Designing a minibinder for holo-[acyl-carrier-protein] synthase

A lone histidine sits on a helix beside an exposed strand, in a site otherwise rich in arginines, acidic residues and small hydrophobic side chains. The site belongs to holo-[acyl-carrier-protein] synthase from Bifidobacterium, the target of a 64-residue minibinder. Every structure and effect on binding described here comes from computation, not experiment.

Target sequence: MLGLGHDVVDVGAFAEQLEMPGTRMTRLFSARECRQASLRASIKHDGEALHLAAKWAAKESVVKAWCEALVGRGITERPYTVDDTPWSRIEIVDDATGCPRVVMAAEVHVELCRSLAVTESAEPVWHVSISHDGGIASAVAVLDMRE

Starting binder: SIEIEPYPAKDKEGLLFEVIVSDKNDELLKSFYFRSKKKIKNGTYTAEVTFKGKKYKVKFKVKN

Modelled complex:
């Protein structure tokens, strides 16, 4: 295990921010993530904001796990600043069994490998788990290495 | 559906491609990367992808 990240999102506060005029929060998600969140909301008869909040908690957890992995390797360089993190390119999508998966665009995957000095003999592997209850969405992400 | 997205990598790594395989409900079935060892010129290409014993043809564009 190279790194672990955890995040908690207040769904009500997240929903309010999505509704604000001029919000840039929809830029945090890919078209695929938005389509999936809308579909889940319609099937479960709940809010799209809940499903987006869950994905956001997972994205934050992924970045935190990445940061911990860099710290553990004594690496001080960061591939992105807070303002230029490509959130929509770090996708959280459900598989056919309903489990969330981390799907990184190729450009982000290259930066992950470069930043951690990963060789061809090692391969980064992501694990993510999401729960929501009582107006809170929570996620945990683990970065591991496959040899 | 199958989606292929090329990313022009540095000279050492060639082009990196992201492949995402989803079912009819946009649920993820598989995702992976593969690398071309040589430069690929700009243009439209057709890739053949085998998934669960079936072959699919997917068009994608390379724009350097």
């Amino acid at each position: 295990m190279l790194g672990l990240g955890h995040d908690v999102v207040d769904v009500g506060a997240f929903a309010e921010q999505l509704e604000m005029p001029g919000t840039r929060m929809t830029r945090l998600f890919s078209a695929r993530e938005c389509r999936q969140a809308s579909l889940r909301a319609s099937i479960k008869h709940d809010g799209e904001a809940l499903h987006l909040a869950a994905k956001w908690a997972a994205k934050e957890s992924v970045v935190k796990a990445w940061c911990e992995a860099l710290v553990g390797r004594g690496i001080t360089e960061r591939p992105y600043t807070v303002d230029d993190t490509p959130w929509s390119r770090i996708e959280i999508v459900d598989d056919a069994t309903g489990c969330p998966r981390v799907v990184m665009a190729a450009e982000v995957h290259v930066e992950l490998c470069r930043s951690l000095a990963v060789t061809e003999s090692a391969e980064p592997v992501w694990h993510v788990s999401i729960s929501h209850d009582g107006g809170i969405a929570s996620a945990v992400a683990v970065l591991d290495m496959r040899e | 559906s199958i989606e292929i997205e090329p990313y022009p990598a540095k000279d050492k790594e060639g082009l990196l491609f992201e492949v995402i395989v989803s079912d009819k409900n946009d649920e993820l079935l598989k995702s992976f990367y593969f690398r071309s060892k040589k430069k690929i010129k700009n243009g439209t290409y057709t890739a053949e992808v085998t998934f669960k014993g079936k072959k699919y043809k997917v068009k994608f564009k390379v724009k350097n």

The starting binder meets the target with three strands. Mutations are always in the binder, and each variant is built on and compared with the reference, the best design so far.

Problem. Is the variant with E to Q at position 5 and Y to V at position 33 predicted to bind more strongly?

Solution. No, it is predicted to be weaker, with no reliable pose. In the reference, binder E5 forms a salt bridge with target R89, and binder Y33 hydrogen-bonds to the backbone of target M104 while touching A106 and H109. Glutamine lacks the charge and valine the hydroxyl, so either loss could matter.

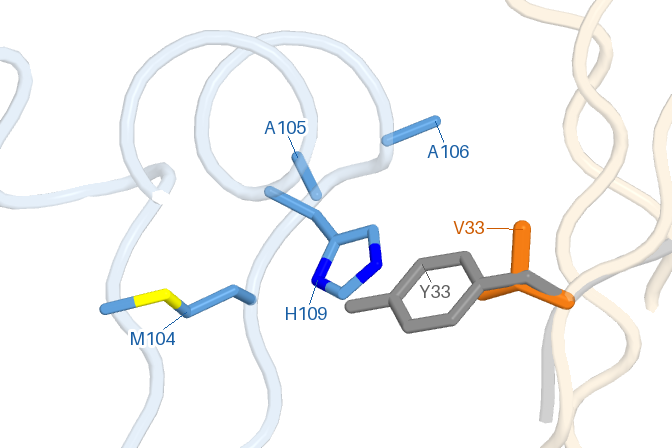
Y to V at position 33, overlaid on the earlier pose near target M104 and H109, with the old side chain gray, the new orange and target residues blue. In every panel, a dashed line is a polar contact in that particular model; the text goes by what most predictions agree on, which may be fewer bonds.

Problem. With E to K at position 27 and L to I at position 28, is modelled binding less or more avid?

Solution. Less avid, and the pose is uncertain. Binder E27 pairs with target R40, which would probably repel a lysine. Binder L28 nestles against target V93, D95, R101 and V103 and makes a backbone hydrogen bond with D94, an arrangement isoleucine's earlier branch might disturb.

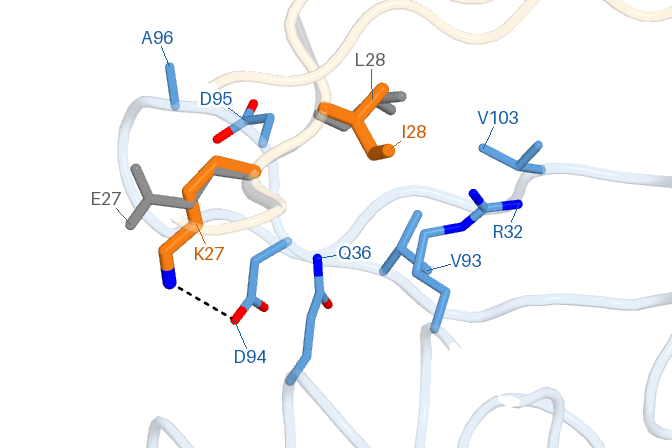
E to K at position 27 and L to I at position 28, near target V93, D94 and D95.

Problem. Is predicted binding worse or better with L to I at position 28 and Y to K at position 33?

Solution. Worse, again without a dependable pose. Lysine offers no ring to lay against target H109, but isoleucine is also present, so the blame cannot be divided.

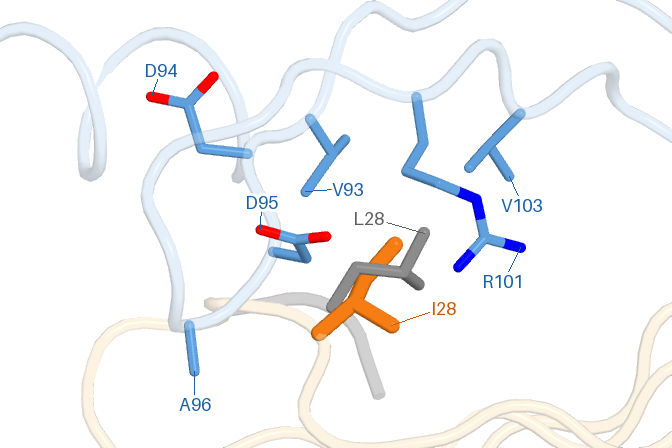
L to I at position 28, beside target V93, R101 and V103.

Problem. After E to Y at position 18 and D to G at position 26, how well is the binder expected to bind?

Solution. Probably less well, with no trustworthy pose. Tyrosine removes a negative charge near target E91 but adds bulk. Glycine cannot reproduce the salt bridge from binder D26 to target R35, and may loosen the strand.

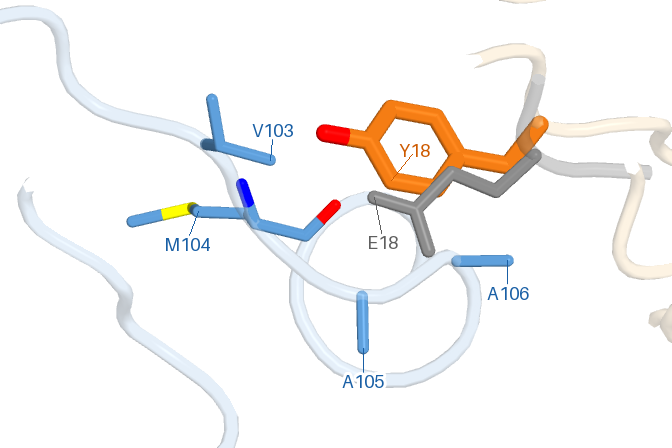
E to Y at position 18, near target V103 to A106.

Problem. Which direction does computed binding move with E to Q at position 18 and S to T at position 22?

Solution. Upward, and this variant becomes the reference. Binder Q18 sheds the like charge near target E91, hydrogen-bonds to the M104 backbone and rests on A105. Binder T22 only grazes target R32, and binder S31 eases off target V103. The amide, which can donate hydrogen bonds, is the likelier cause, though it is not tested alone.

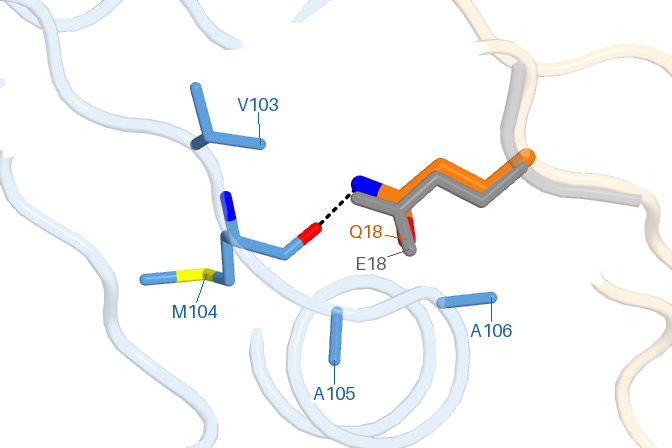
E to Q at position 18, beside target M104 and A105.

Problem. Do D to Y at position 26 and Y to F at position 33 give a stronger predicted binder?

Solution. No, a weaker one. Binder Y26 lies against target R35, Q36 and L39 and keeps the backbone hydrogen bond to Q36, but the salt bridge is gone. Binder F33 still touches target H109 but has no hydroxyl for M104. Packing apparently does not make up for these polar links.

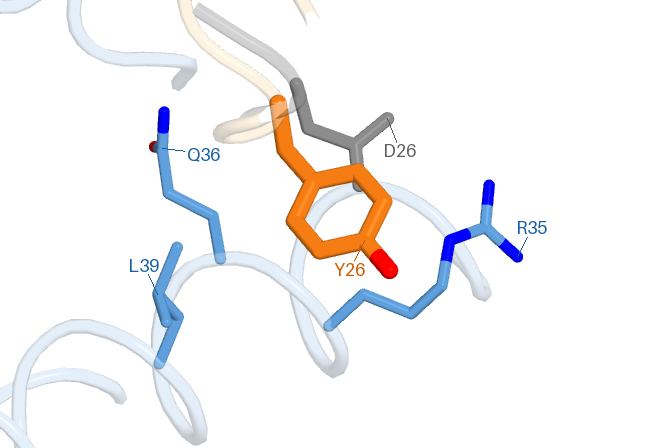
D to Y at position 26, among target R35, Q36 and L39.

Problem. Do P to A at position 6 and K to D at position 30 make predicted binding less or more avid?

Solution. Far more avid, and both are carried forward. Neither position steadily touches the target, but the binder's first strand rearranges. Its E5 leaves target R89 and replaces E3 as the partner of target R32. Its Y7 leaves target A106, while its A9 settles on A106 and E107. Removing a rigid proline may let the strand slide, although the charge reversal could also contribute.

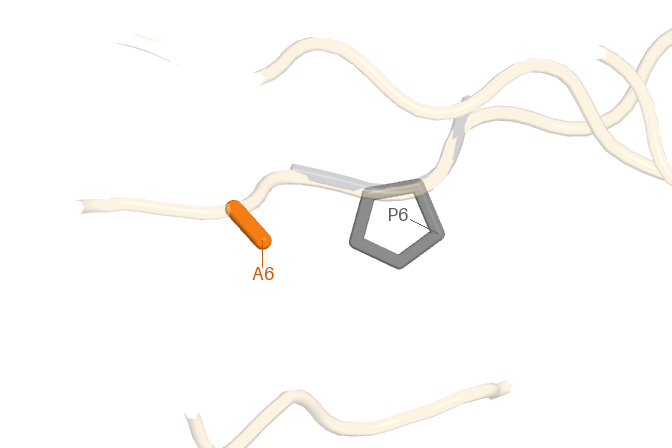
P to A at position 6, with the old binder overlaid on the new pose and no target residue close enough to draw.

Problem. Is modelled binding worse or better with S to I at position 31 and Y to V at position 33?

Solution. Much worse. Binder I31, like the serine, only brushes target V103. Binder V33 loses the bond to target M104 and scarcely reaches H109, suggesting it is too short. Binder Q18 and I20 also lose contacts, and a new one between binder K37 and target E120 does not compensate.

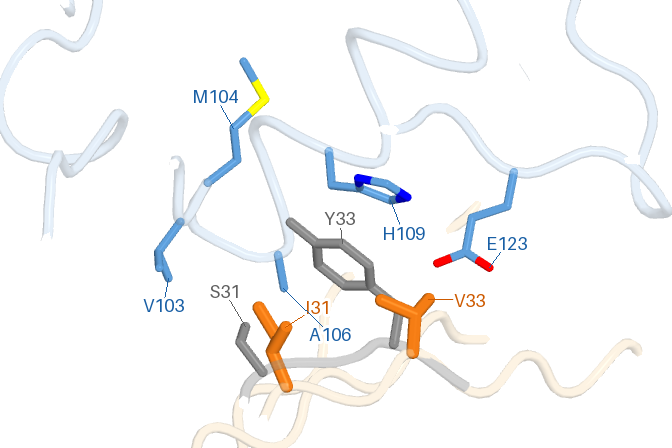
S to I at position 31 and Y to V at position 33, near target V103, M104 and H109.

Problem. After A to V at position 9 and Q to Y at position 18, how well does the binder bind in the model?

Solution. Probably far less well, and no convincing pose emerges. Valine may crowd target A106 and E107, where alanine fits. Tyrosine is unlikely to copy the hydrogen bonds that binder Q18 makes in the reference to the backbone of target M104 and A106.

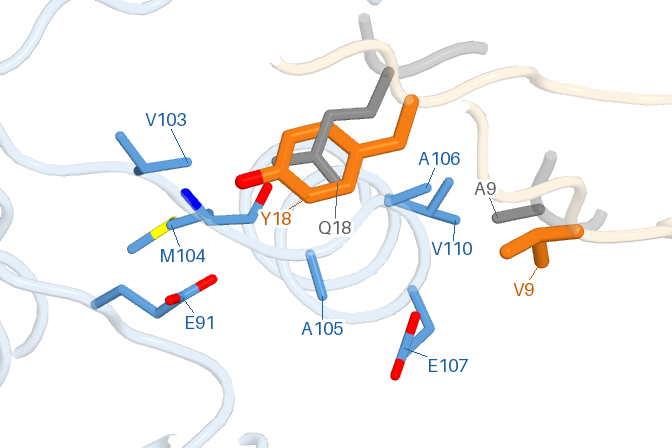
A to V at position 9 and Q to Y at position 18, near target M104, A106 and E107.

Problem. Which way does predicted binding move with L to F at position 28 and R to M at position 35?

Solution. Sharply downward. Binder F28 keeps the leucine's contacts and adds target V93, so its contacts reveal no penalty. The visible loss is the salt bridge from binder R35 to target E123, which neutral methionine cannot form.

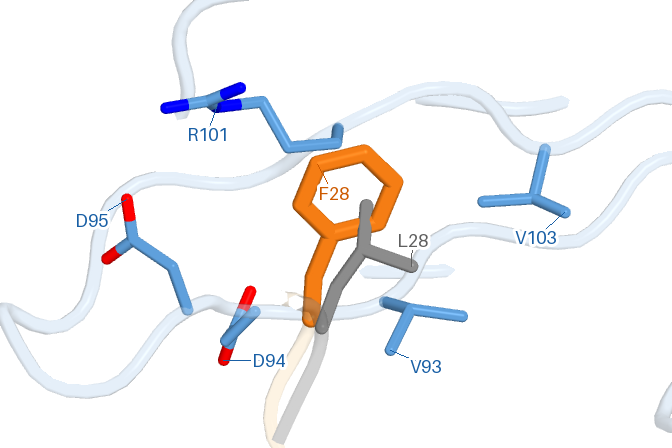
L to F at position 28, among target V93, D95, R101 and V103.

Problem. Is the variant with Q to I at position 18 and R to Q at position 35 a stronger binder by computation?

Solution. No, it is weaker. Binder I18 has no polar group for the backbone of target M104 and A106, and binder Q35 loses target E123. The first strand also slips back, with binder E3 on target R32 and binder A9 off the surface. Any of these could contribute.

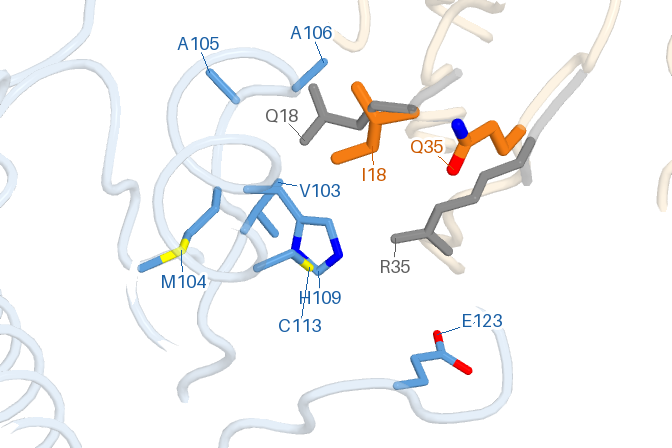
Q to I at position 18 and R to Q at position 35, near target M104, A106 and E123.

Problem. Is less or more avid binding expected with L to M at position 16 and D to A at position 26?

Solution. Less avid. Binder M16 keeps target H109 and V110 but loses A106. Binder A26 retains only the backbone bond to target Q36, giving up R32 and R35, and binder N25 leaves target L39. A short acid seems well suited to these two arginines.

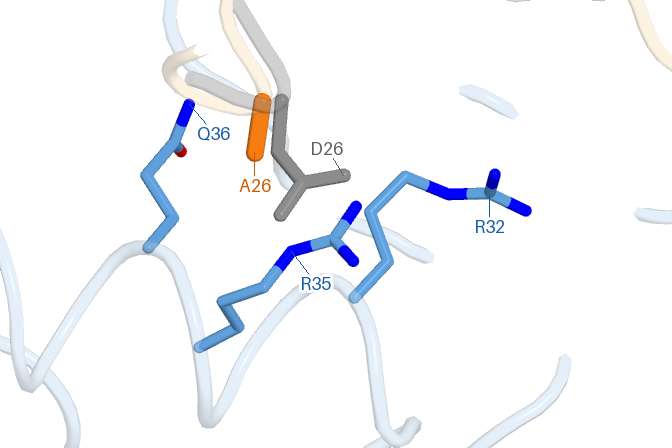
D to A at position 26, near target R32, R35 and Q36.

Problem. Is computed binding worse or better with V to I at position 21 and F to Y at position 32?

Solution. Better, making this the reference. Neither position has a steady target contact before or after, so the interface does not explain the gain. The binder's own sheet may be steadier.

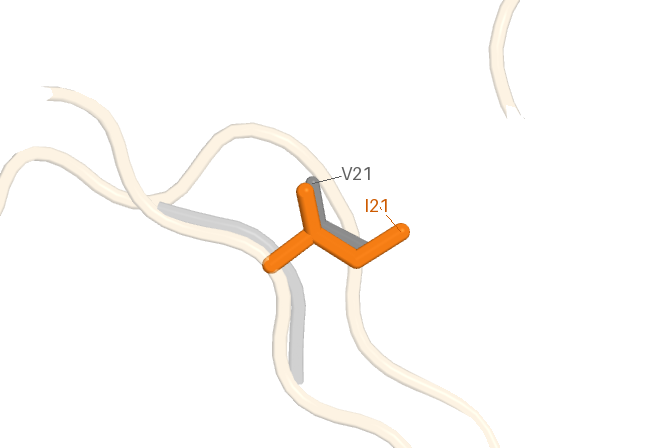
V to I at position 21, with no target residue near enough to draw.

Problem. After K to A at position 10 and L to D at position 28, how well is the binder predicted to bind?

Solution. Probably much less well, with no credible pose. Binder K10 only skims target V110, so position 28 is the stronger suspect. Aspartate there would replace hydrophobic packing on target V103 with a negative charge beside D94 and D95.

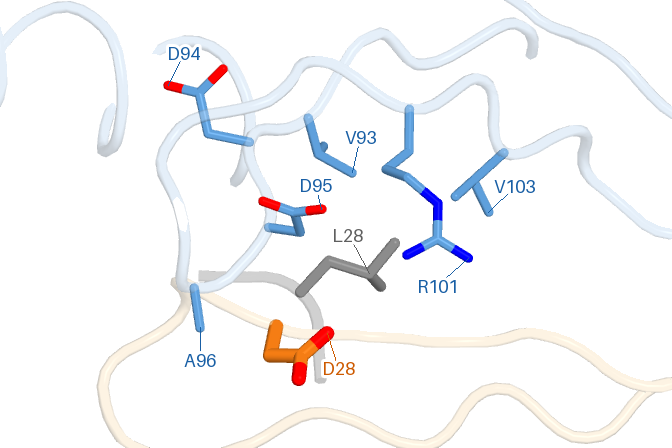
L to D at position 28, near target D94, D95 and V103.

Problem. Which direction does modelled binding take with L to Y at position 15 and I to L at position 40?

Solution. Upward, and both mutations join the reference. Neither the strand position 15 nor the loop position 40 makes lasting contact with the target, old or new, so contacts leave this result unexplained.

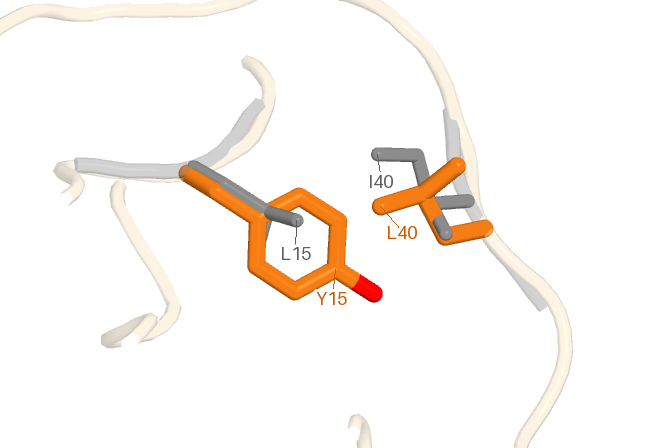
L to Y at position 15 and I to L at position 40, with no target residue close enough to show.

Problem. Do L to S at position 16 and E to Q at position 27 yield a stronger predicted binder?

Solution. No, a weaker one. Small, polar S16 in the binder hardly reaches target A106, H109 and V110, which leucine covers. Binder Q27 still rests on target D95 and A96 but loses the salt bridge to R40. Both losses plausibly count.

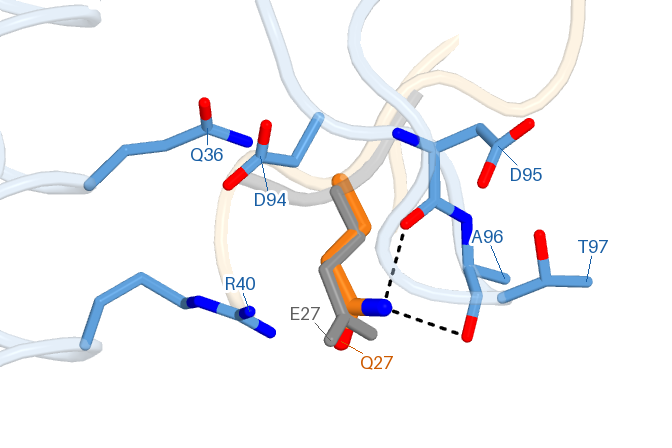
E to Q at position 27, near target R40, D95 and A96.

The best design has a confidently modelled interface and is predicted to bind far better than the start. It carries A6, Y15, Q18, I21, T22, D30, Y32 and L40.

Final binder: SIEIEAYPAKDKEGYLFQVIITDKNDELLDSYYFRSKKKLKNGTYTAEVTFKGKKYKVKFKVKN

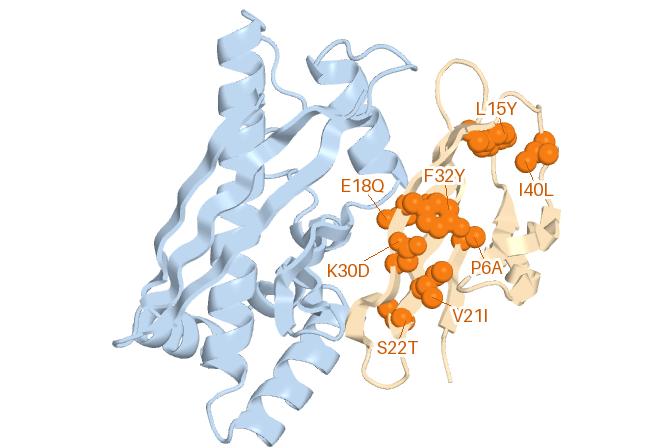
The final complex, with the target pale blue, the binder pale orange and side chains that differ from the start as orange spheres.

For this target, the predictions favor hydrogen bonds to exposed backbone: binder Q18 to target M104 and A106, binder Y33 to M104, and the backbone of binder L28 to D94. They favor complementary charges, with binder E5, D26 and E27 facing target R32, R35 and R40 respectively, and binder R35 facing target E123. Modest hydrophobic side chains complete the interface: binder A9 on target A106 and E107, L16 on A106, H109 and V110, I20 on R32 and V103, and L28 on R101 and V103.

The predictions argue against removing those charges, placing an acid or a bulky ring at binder position 18, and replacing L16, L28 or Y33. They also reward some changes away from the contact surface, including the pair that removes the first strand's proline. Because every variant carries two mutations, each single-position preference remains an inference.